# Fitting an antibody to the EIIA domain of a glucose transporter

The surface this antibody covers is a patch of β-strands and neighbouring loops on the EIIA type-1 domain of the Bacillus subtilis PTS system glucose-specific EIICBA component. It mixes hydrophobic side chains with polar and charged ones. The binder is an Fv, made of heavy and light variable domains.

Target sequence: DQVFSGKMMGDGFAILPSEGIVVSPVRGKILNVFPTKHAIGLQSDGGREILIHFGIDTVSLKGEGFTSFVSEGDRVEPGQKLLEVDLDAVKPNVPSLMTPIVFTN

Starting binder: VH: QVQLVQSGAEVKKPGASVKVSCKGSGYTFDPYAIHWVRQAPGQRLEWIGEILPVFRRAKYNQKFKGRVTLTVDISASTAYMELSSLRSEDTAVYYCARDLDFTRLDIWGQGTLVTVSS VL: DVVMTQSPLSLPVTPGEPASISCRSSQSLSVEGLFTPLNWYLQKPGQSPQLLIYGVSYRYSGVPDRFSGSGSGTDFTLKISRVEAEDVGVYYCMQQFHSPPTFGQGTKVEIK

Numbering runs sequentially along each chain, not by an antibody scheme. However plausible they seem, the structures and binding effects described here are computed, not measured. Each variant is compared with the reference, the best design so far. The first reference is the starting binder, which cannot be placed reliably on the target.

## Heavy Leu100→Thr/Phe102→Trp

Q: What comes of a small polar residue and a larger ring in CDR-H3?

A: The pair is predicted to destabilize the complex and is dropped. Neither design has a dependable placement, so contacts cannot explain why.

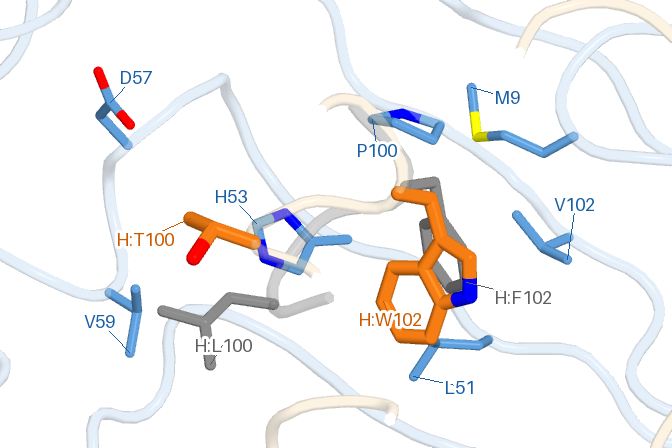
Heavy Leu100→Thr/Phe102→Trp, with old side chains gray, new ones orange, and target residues, including Met9, His53 and Val59, blue. In every panel, a dashed line is a polar contact in that particular model; the description keeps to bonds found in a majority of the models.

## Light Glu32→Pro

Q: Does exchanging a CDR-L1 acid for rigid proline matter?

A: Predicted stability is about the same, and the reference stays. The glutamate's placement is uncertain, while the proline just grazes target Phe4.

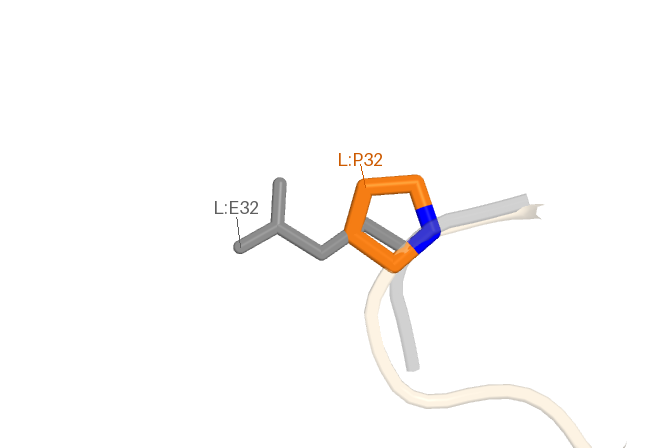
Light Glu32→Pro, with no target residue near enough to draw.

## Light Phe35→Ile

Q: Can a branched side chain replace this CDR-L1 ring?

A: Isoleucine is predicted to destabilize the complex slightly, so phenylalanine stays. Lost aromatic surface may matter, but no reliable contacts confirm this.

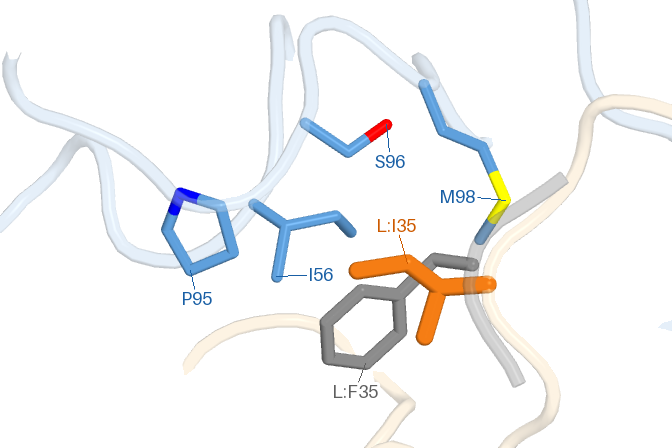
Light Phe35→Ile beside target Ile56, Pro95, Ser96 and Met98.

## Heavy Pro31→Val / light Tyr58→Asn

Q: What follows from removing a CDR-H1 proline and a CDR-L2 ring?

A: The prediction hardly moves, and neither mutation is kept. The binder's position remains unresolved.

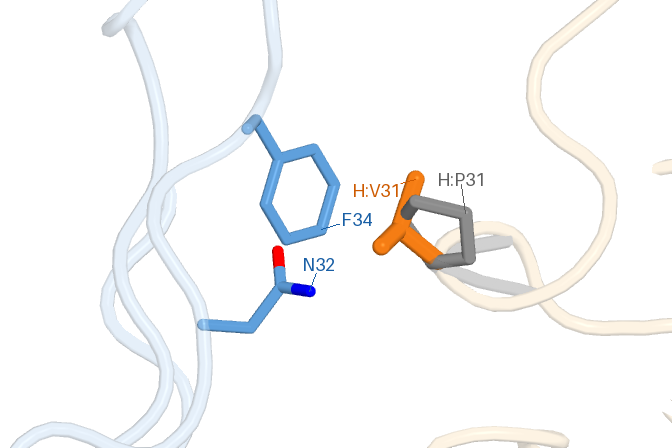
Heavy Pro31→Val near target Asn32 and Phe34.

## Heavy Leu100→Met / light Tyr58→Met

Q: How do flexible, hydrophobic methionines fare in CDR-H3 and CDR-L2?

A: They leave predicted stability essentially unchanged and are set aside. Again, there are no trustworthy contacts to compare.

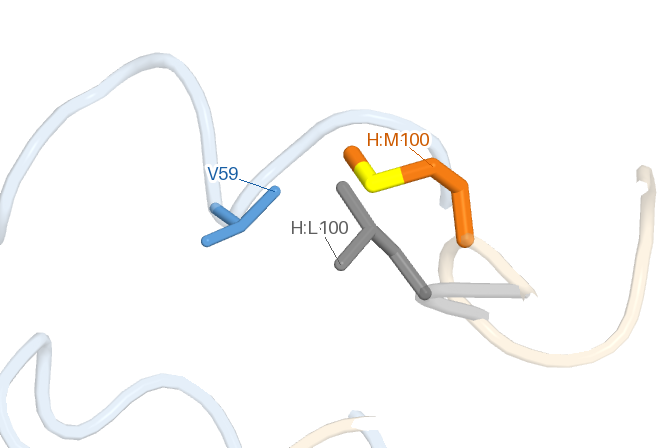
Heavy Leu100→Met next to target Val59.

## Heavy Phe55→Thr

Q: What happens when a CDR-H2 ring shrinks to threonine?

A: This is predicted to destabilize the complex, and the reference holds. With the docking uncertain, loss of hydrophobic bulk is only a possible cause.

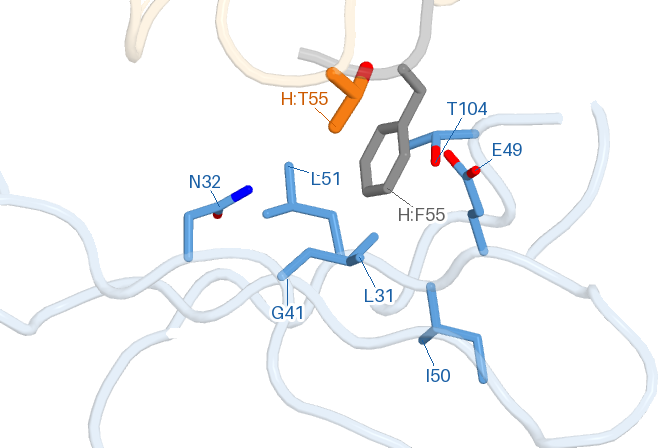
Heavy Phe55→Thr among target Leu31, Gly41, Glu49, Leu51 and Thr104.

## Heavy Leu100→Gln / light Phe97→Leu

Q: What is the effect of an amide in CDR-H3 and a leucine in CDR-L3?

A: Together they are predicted to be roughly neutral and are not retained. The binder still lacks a clear orientation, and opposing effects could be cancelling.

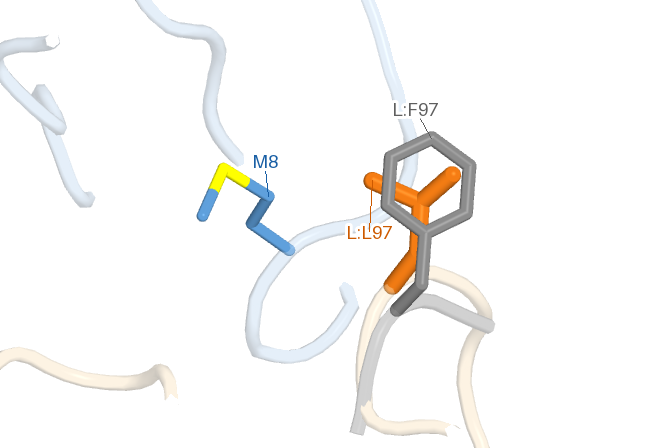
Light Phe97→Leu beside target Met8.

## Heavy Thr103→His

Q: Does a larger polar side chain suit this CDR-H3 position?

A: Histidine is predicted to destabilize the complex, so threonine remains. The structures are too uncertain to supply a reason.

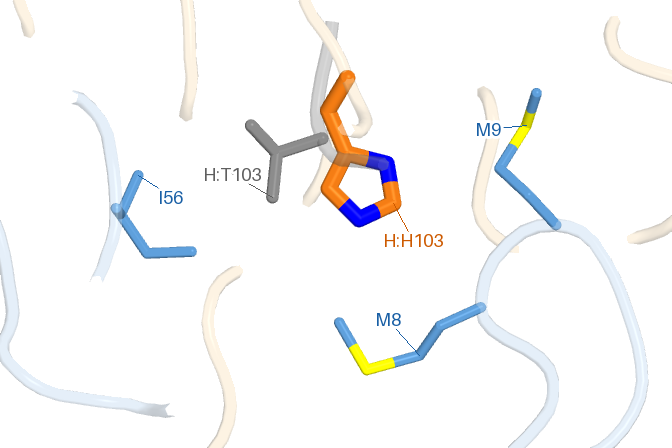
Heavy Thr103→His near target Met8, Met9 and Ile56.

## Heavy Phe55→Ser

Q: How does serine do in place of the CDR-H2 phenylalanine?

A: It is predicted to destabilize the complex and is discarded. Contacts remain unclear, but two small hydroxyl-bearing replacements have now lost ground, suggesting a need for hydrophobic bulk.

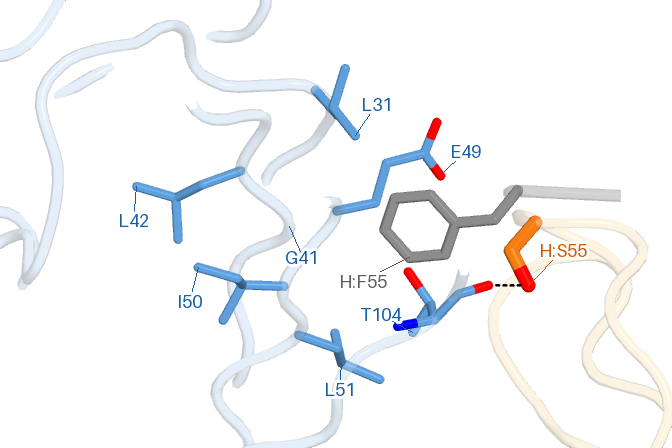
Heavy Phe55→Ser among target Leu31, Gly41, Glu49, Leu51 and Thr104.

## Light Leu34→Gly

Q: What if a CDR-L1 leucine loses its whole side chain?

A: The mutation is predicted to stabilize the complex, and this variant becomes the reference. The binder now has a definable position, with the glycine only brushing target Phe4 and Met98. Such faint contact hardly explains the gain. Glycine may instead relieve crowding or allow a backbone shape that helps neighbouring residues fit.

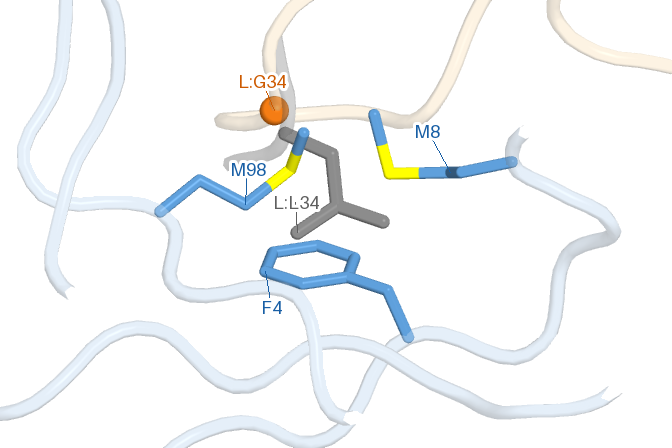
Light Leu34→Gly near target Phe4, Met8 and Met98.

## Heavy Pro31→Met/Leu100→Gln

Q: With light Gly34 in place, what do methionine in CDR-H1 and glutamine in CDR-H3 do?

A: They are predicted to stabilize the complex, and both join the reference. Heavy Met31 rests against target Phe34 and Pro35, as proline does. Heavy Gln100 preserves leucine's backbone hydrogen bond to target His53 and its contact with target Val59, and adds a hydrogen bond to target Asp57. An amide can donate to that carboxylate, which leucine's side chain cannot.

Nearby, heavy Asp101 gains contact with target Ile56, and heavy Phe102 with target Met9. Heavy Tyr32, Arg57 and Thr103 lose contact with target Phe34, Asn105 and Ile56, respectively. The new bond is a plausible contributor, but neither mutation is tested alone, and the earlier pair containing this glutamine is neutral.

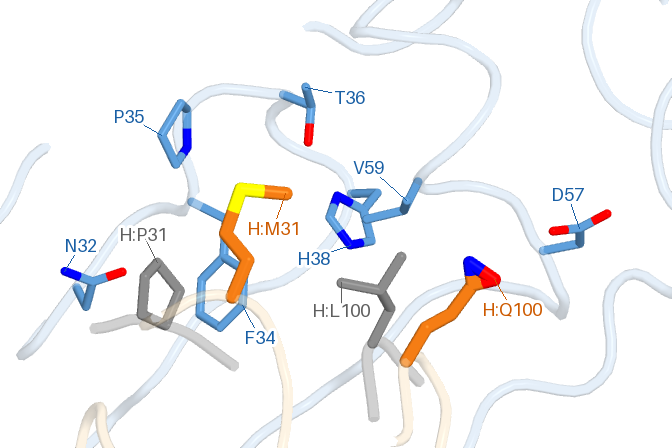
Heavy Pro31→Met/Leu100→Gln with target Phe34, Pro35, Asp57 and Val59.

## Heavy Asp30→Ile/Lys59→Met

Q: What results when charged residues in CDR-H1 and CDR-H2 turn hydrophobic?

A: Little change is predicted, so the reference stands. Heavy Ile30 skims target Asn32 and Phe34, where aspartate skims only the latter. Heavy Met59 gives up lysine's hydrogen bonds to the backbone of target Met9 and Phe103 and its packing on target Thr104, and scarcely reaches target Gly10. Some packing is lost elsewhere too, but gains such as heavy Met31 against target Val59 may compensate.

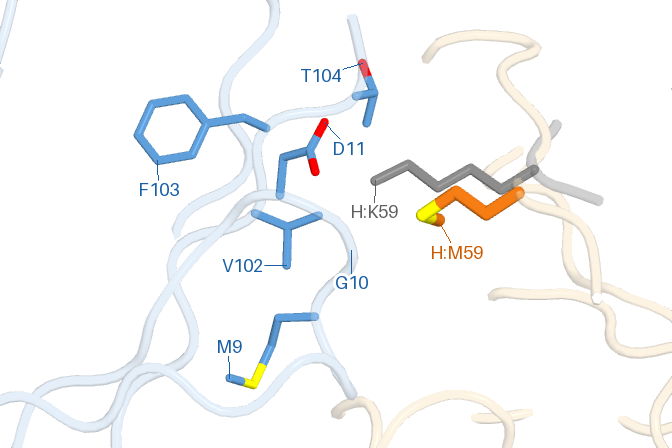
Heavy Lys59→Met near target Met9, Gly10, Phe103 and Thr104.

## Heavy Met31→Tyr / light Val31→Ile

Q: How does the complex respond to extra bulk in CDR-H1 and CDR-L1?

A: The mutations are predicted to destabilize it and are dropped. Heavy Tyr31 keeps the contacts with target Phe34 and Pro35, while light Ile31 meets target Met8 instead of Phe4. Other contacts form, but light Phe35 leaves target Pro95 and heavy Phe55 leaves target Glu49. The added bulk may shift the fit, though neither mutation can be singled out.

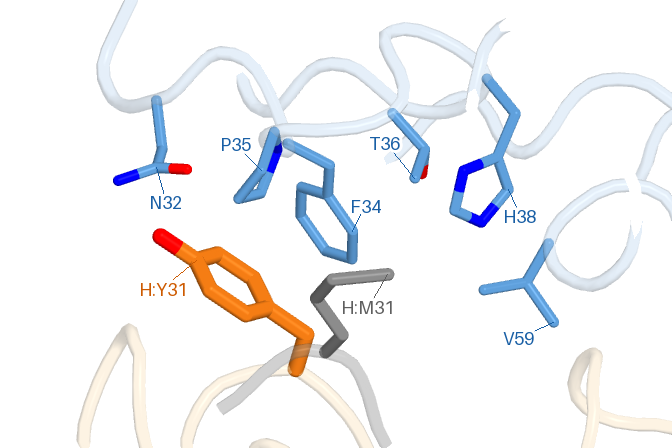
Heavy Met31→Tyr beside target Phe34, Pro35 and Thr36.

## Heavy Gln100→Glu / light Val31→Ile

Q: What if the same CDR-L1 isoleucine accompanies an acid in CDR-H3?

A: The complex is predicted to be about as stable as before, and the reference is unchanged. Heavy Glu100 hydrogen-bonds to target His53 and the backbone of target Thr58 and Val59, but glutamine's bond to target Asp57 gives way to a close approach of like charges. Light Tyr54 also loses its bond to that aspartate.

Meanwhile, light Ile31 touches target Met98 as well as Phe4, and heavy Lys59 gains a salt bridge with target Asp11. The gains may roughly offset the repulsion and lost bonds.

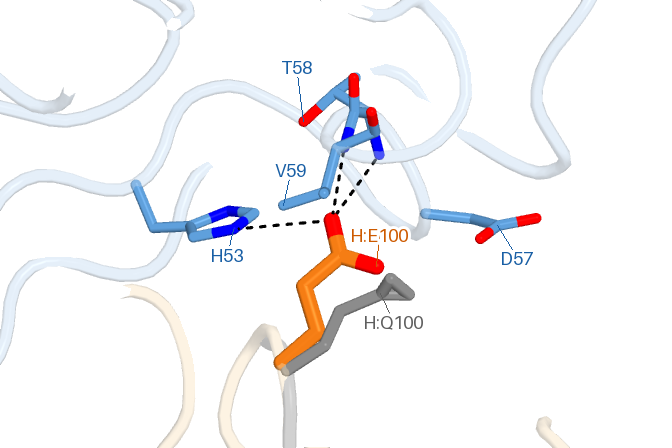
Heavy Gln100→Glu with target His53, Asp57, Thr58 and Val59.

## Light Tyr58→Met

Q: What does the CDR-L2 methionine do on its own?

A: It is predicted, with some doubt, to destabilize the complex, so tyrosine stays. Both residues lie against target Pro95, but methionine has no hydroxyl and loses the hydrogen bond to that residue's backbone. This may matter only once the binder is seated, since the earlier pair containing this mutation is neutral.

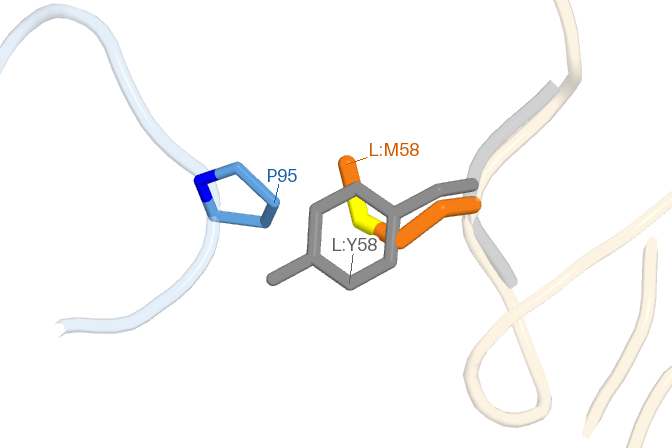
Light Tyr58→Met beside target Pro95.

## Heavy Arg104→Lys / light Glu32→Pro

Q: What comes of swapping one CDR-H3 base for another while placing proline in CDR-L1?

A: The combination is predicted to stabilize the complex and becomes the reference. Heavy Lys104 keeps arginine's salt bridge with target Asp57. Light Pro32 lightly touches target Gln2 as well as Phe4, which glutamate also grazes, and heavy Arg57 regains contact with target Asn105.

These small differences do not clearly explain the gain. Proline may steady its loop, but it is neutral alone in the starting binder, and lysine is never tested alone.

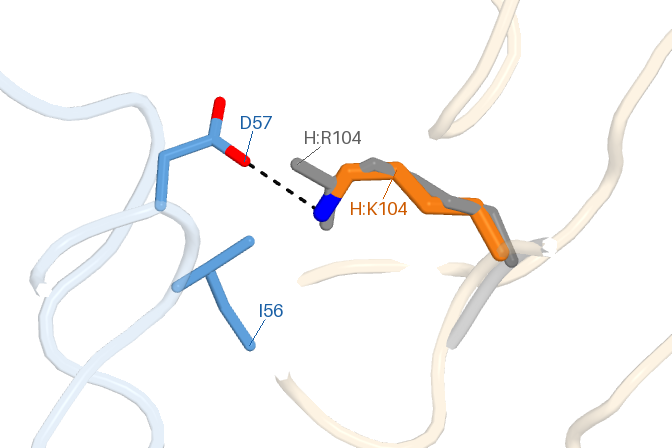
Heavy Arg104→Lys near target Ile56 and Asp57.

## What this target wants from a binder

The best design carries heavy Pro31→Met/Leu100→Gln/Arg104→Lys and light Glu32→Pro/Leu34→Gly. Its complex is predicted to be far more stable than that of the starting binder, with moderate confidence in the interface.

Final binder: VH: QVQLVQSGAEVKKPGASVKVSCKGSGYTFDMYAIHWVRQAPGQRLEWIGEILPVFRRAKYNQKFKGRVTLTVDISASTAYMELSSLRSEDTAVYYCARDQDFTKLDIWGQGTLVTVSS VL: DVVMTQSPLSLPVTPGEPASISCRSSQSLSVPGGFTPLNWYLQKPGQSPQLLIYGVSYRYSGVPDRFSGSGSGTDFTLKISRVEAEDVGVYYCMQQFHSPPTFGQGTKVEIK

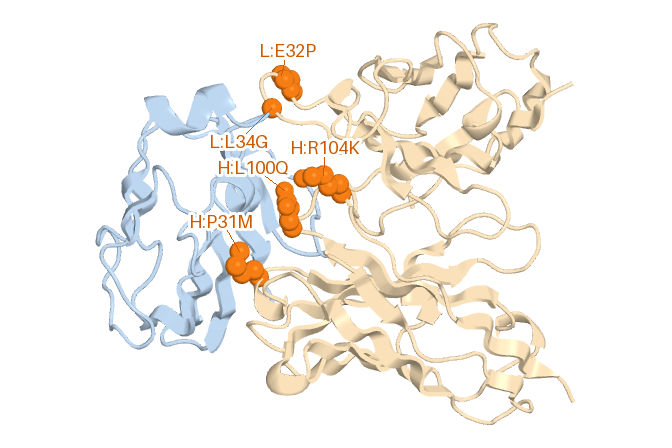
The whole final complex, with the target pale blue, the binder pale orange, and side chains that differ from the start as orange spheres.

The predictions favor large hydrophobic side chains over the target's strands. Heavy Phe55 covers target Leu31, Gly41, Glu49, Leu51 and Thr104, with heavy Leu52 sharing the last two. Heavy Phe102 sits against target Met9, Leu51, Pro100 and Val102. On the surrounding loops, light Phe35 meets target Ile56, Pro95, Ser96 and Met98, light Phe97 meets target Gly6 and Met8, and heavy Met31 meets target Phe34 and Pro35. Tyrosine is tentatively preferred at light position 58, although in the final model it only packs against target Pro95.

Around target Asp57, the predictions favor hydrogen-bond donors and positive charge, supplied in the final model by light framework Tyr54 and heavy Lys104. Heavy Asp101 bonds to that aspartate's backbone despite their like charges. Heavy Gln100 keeps its contacts with target His53 and Val59, but its bond to target Asp57 no longer appears. Elsewhere, heavy Arg57 forms a salt bridge with target Glu49, while the hydrogen bonds from heavy Lys59 to the target backbone seem replaceable.

Glycine is favored over leucine at light position 34, the only gain traced to a single mutation. The predictions argue against small polar residues at heavy 55, histidine at heavy 103 and, mildly, isoleucine at light 35. They also disfavor, as pairs, heavy Thr100 with heavy Trp102 and heavy Tyr31 with light Ile31.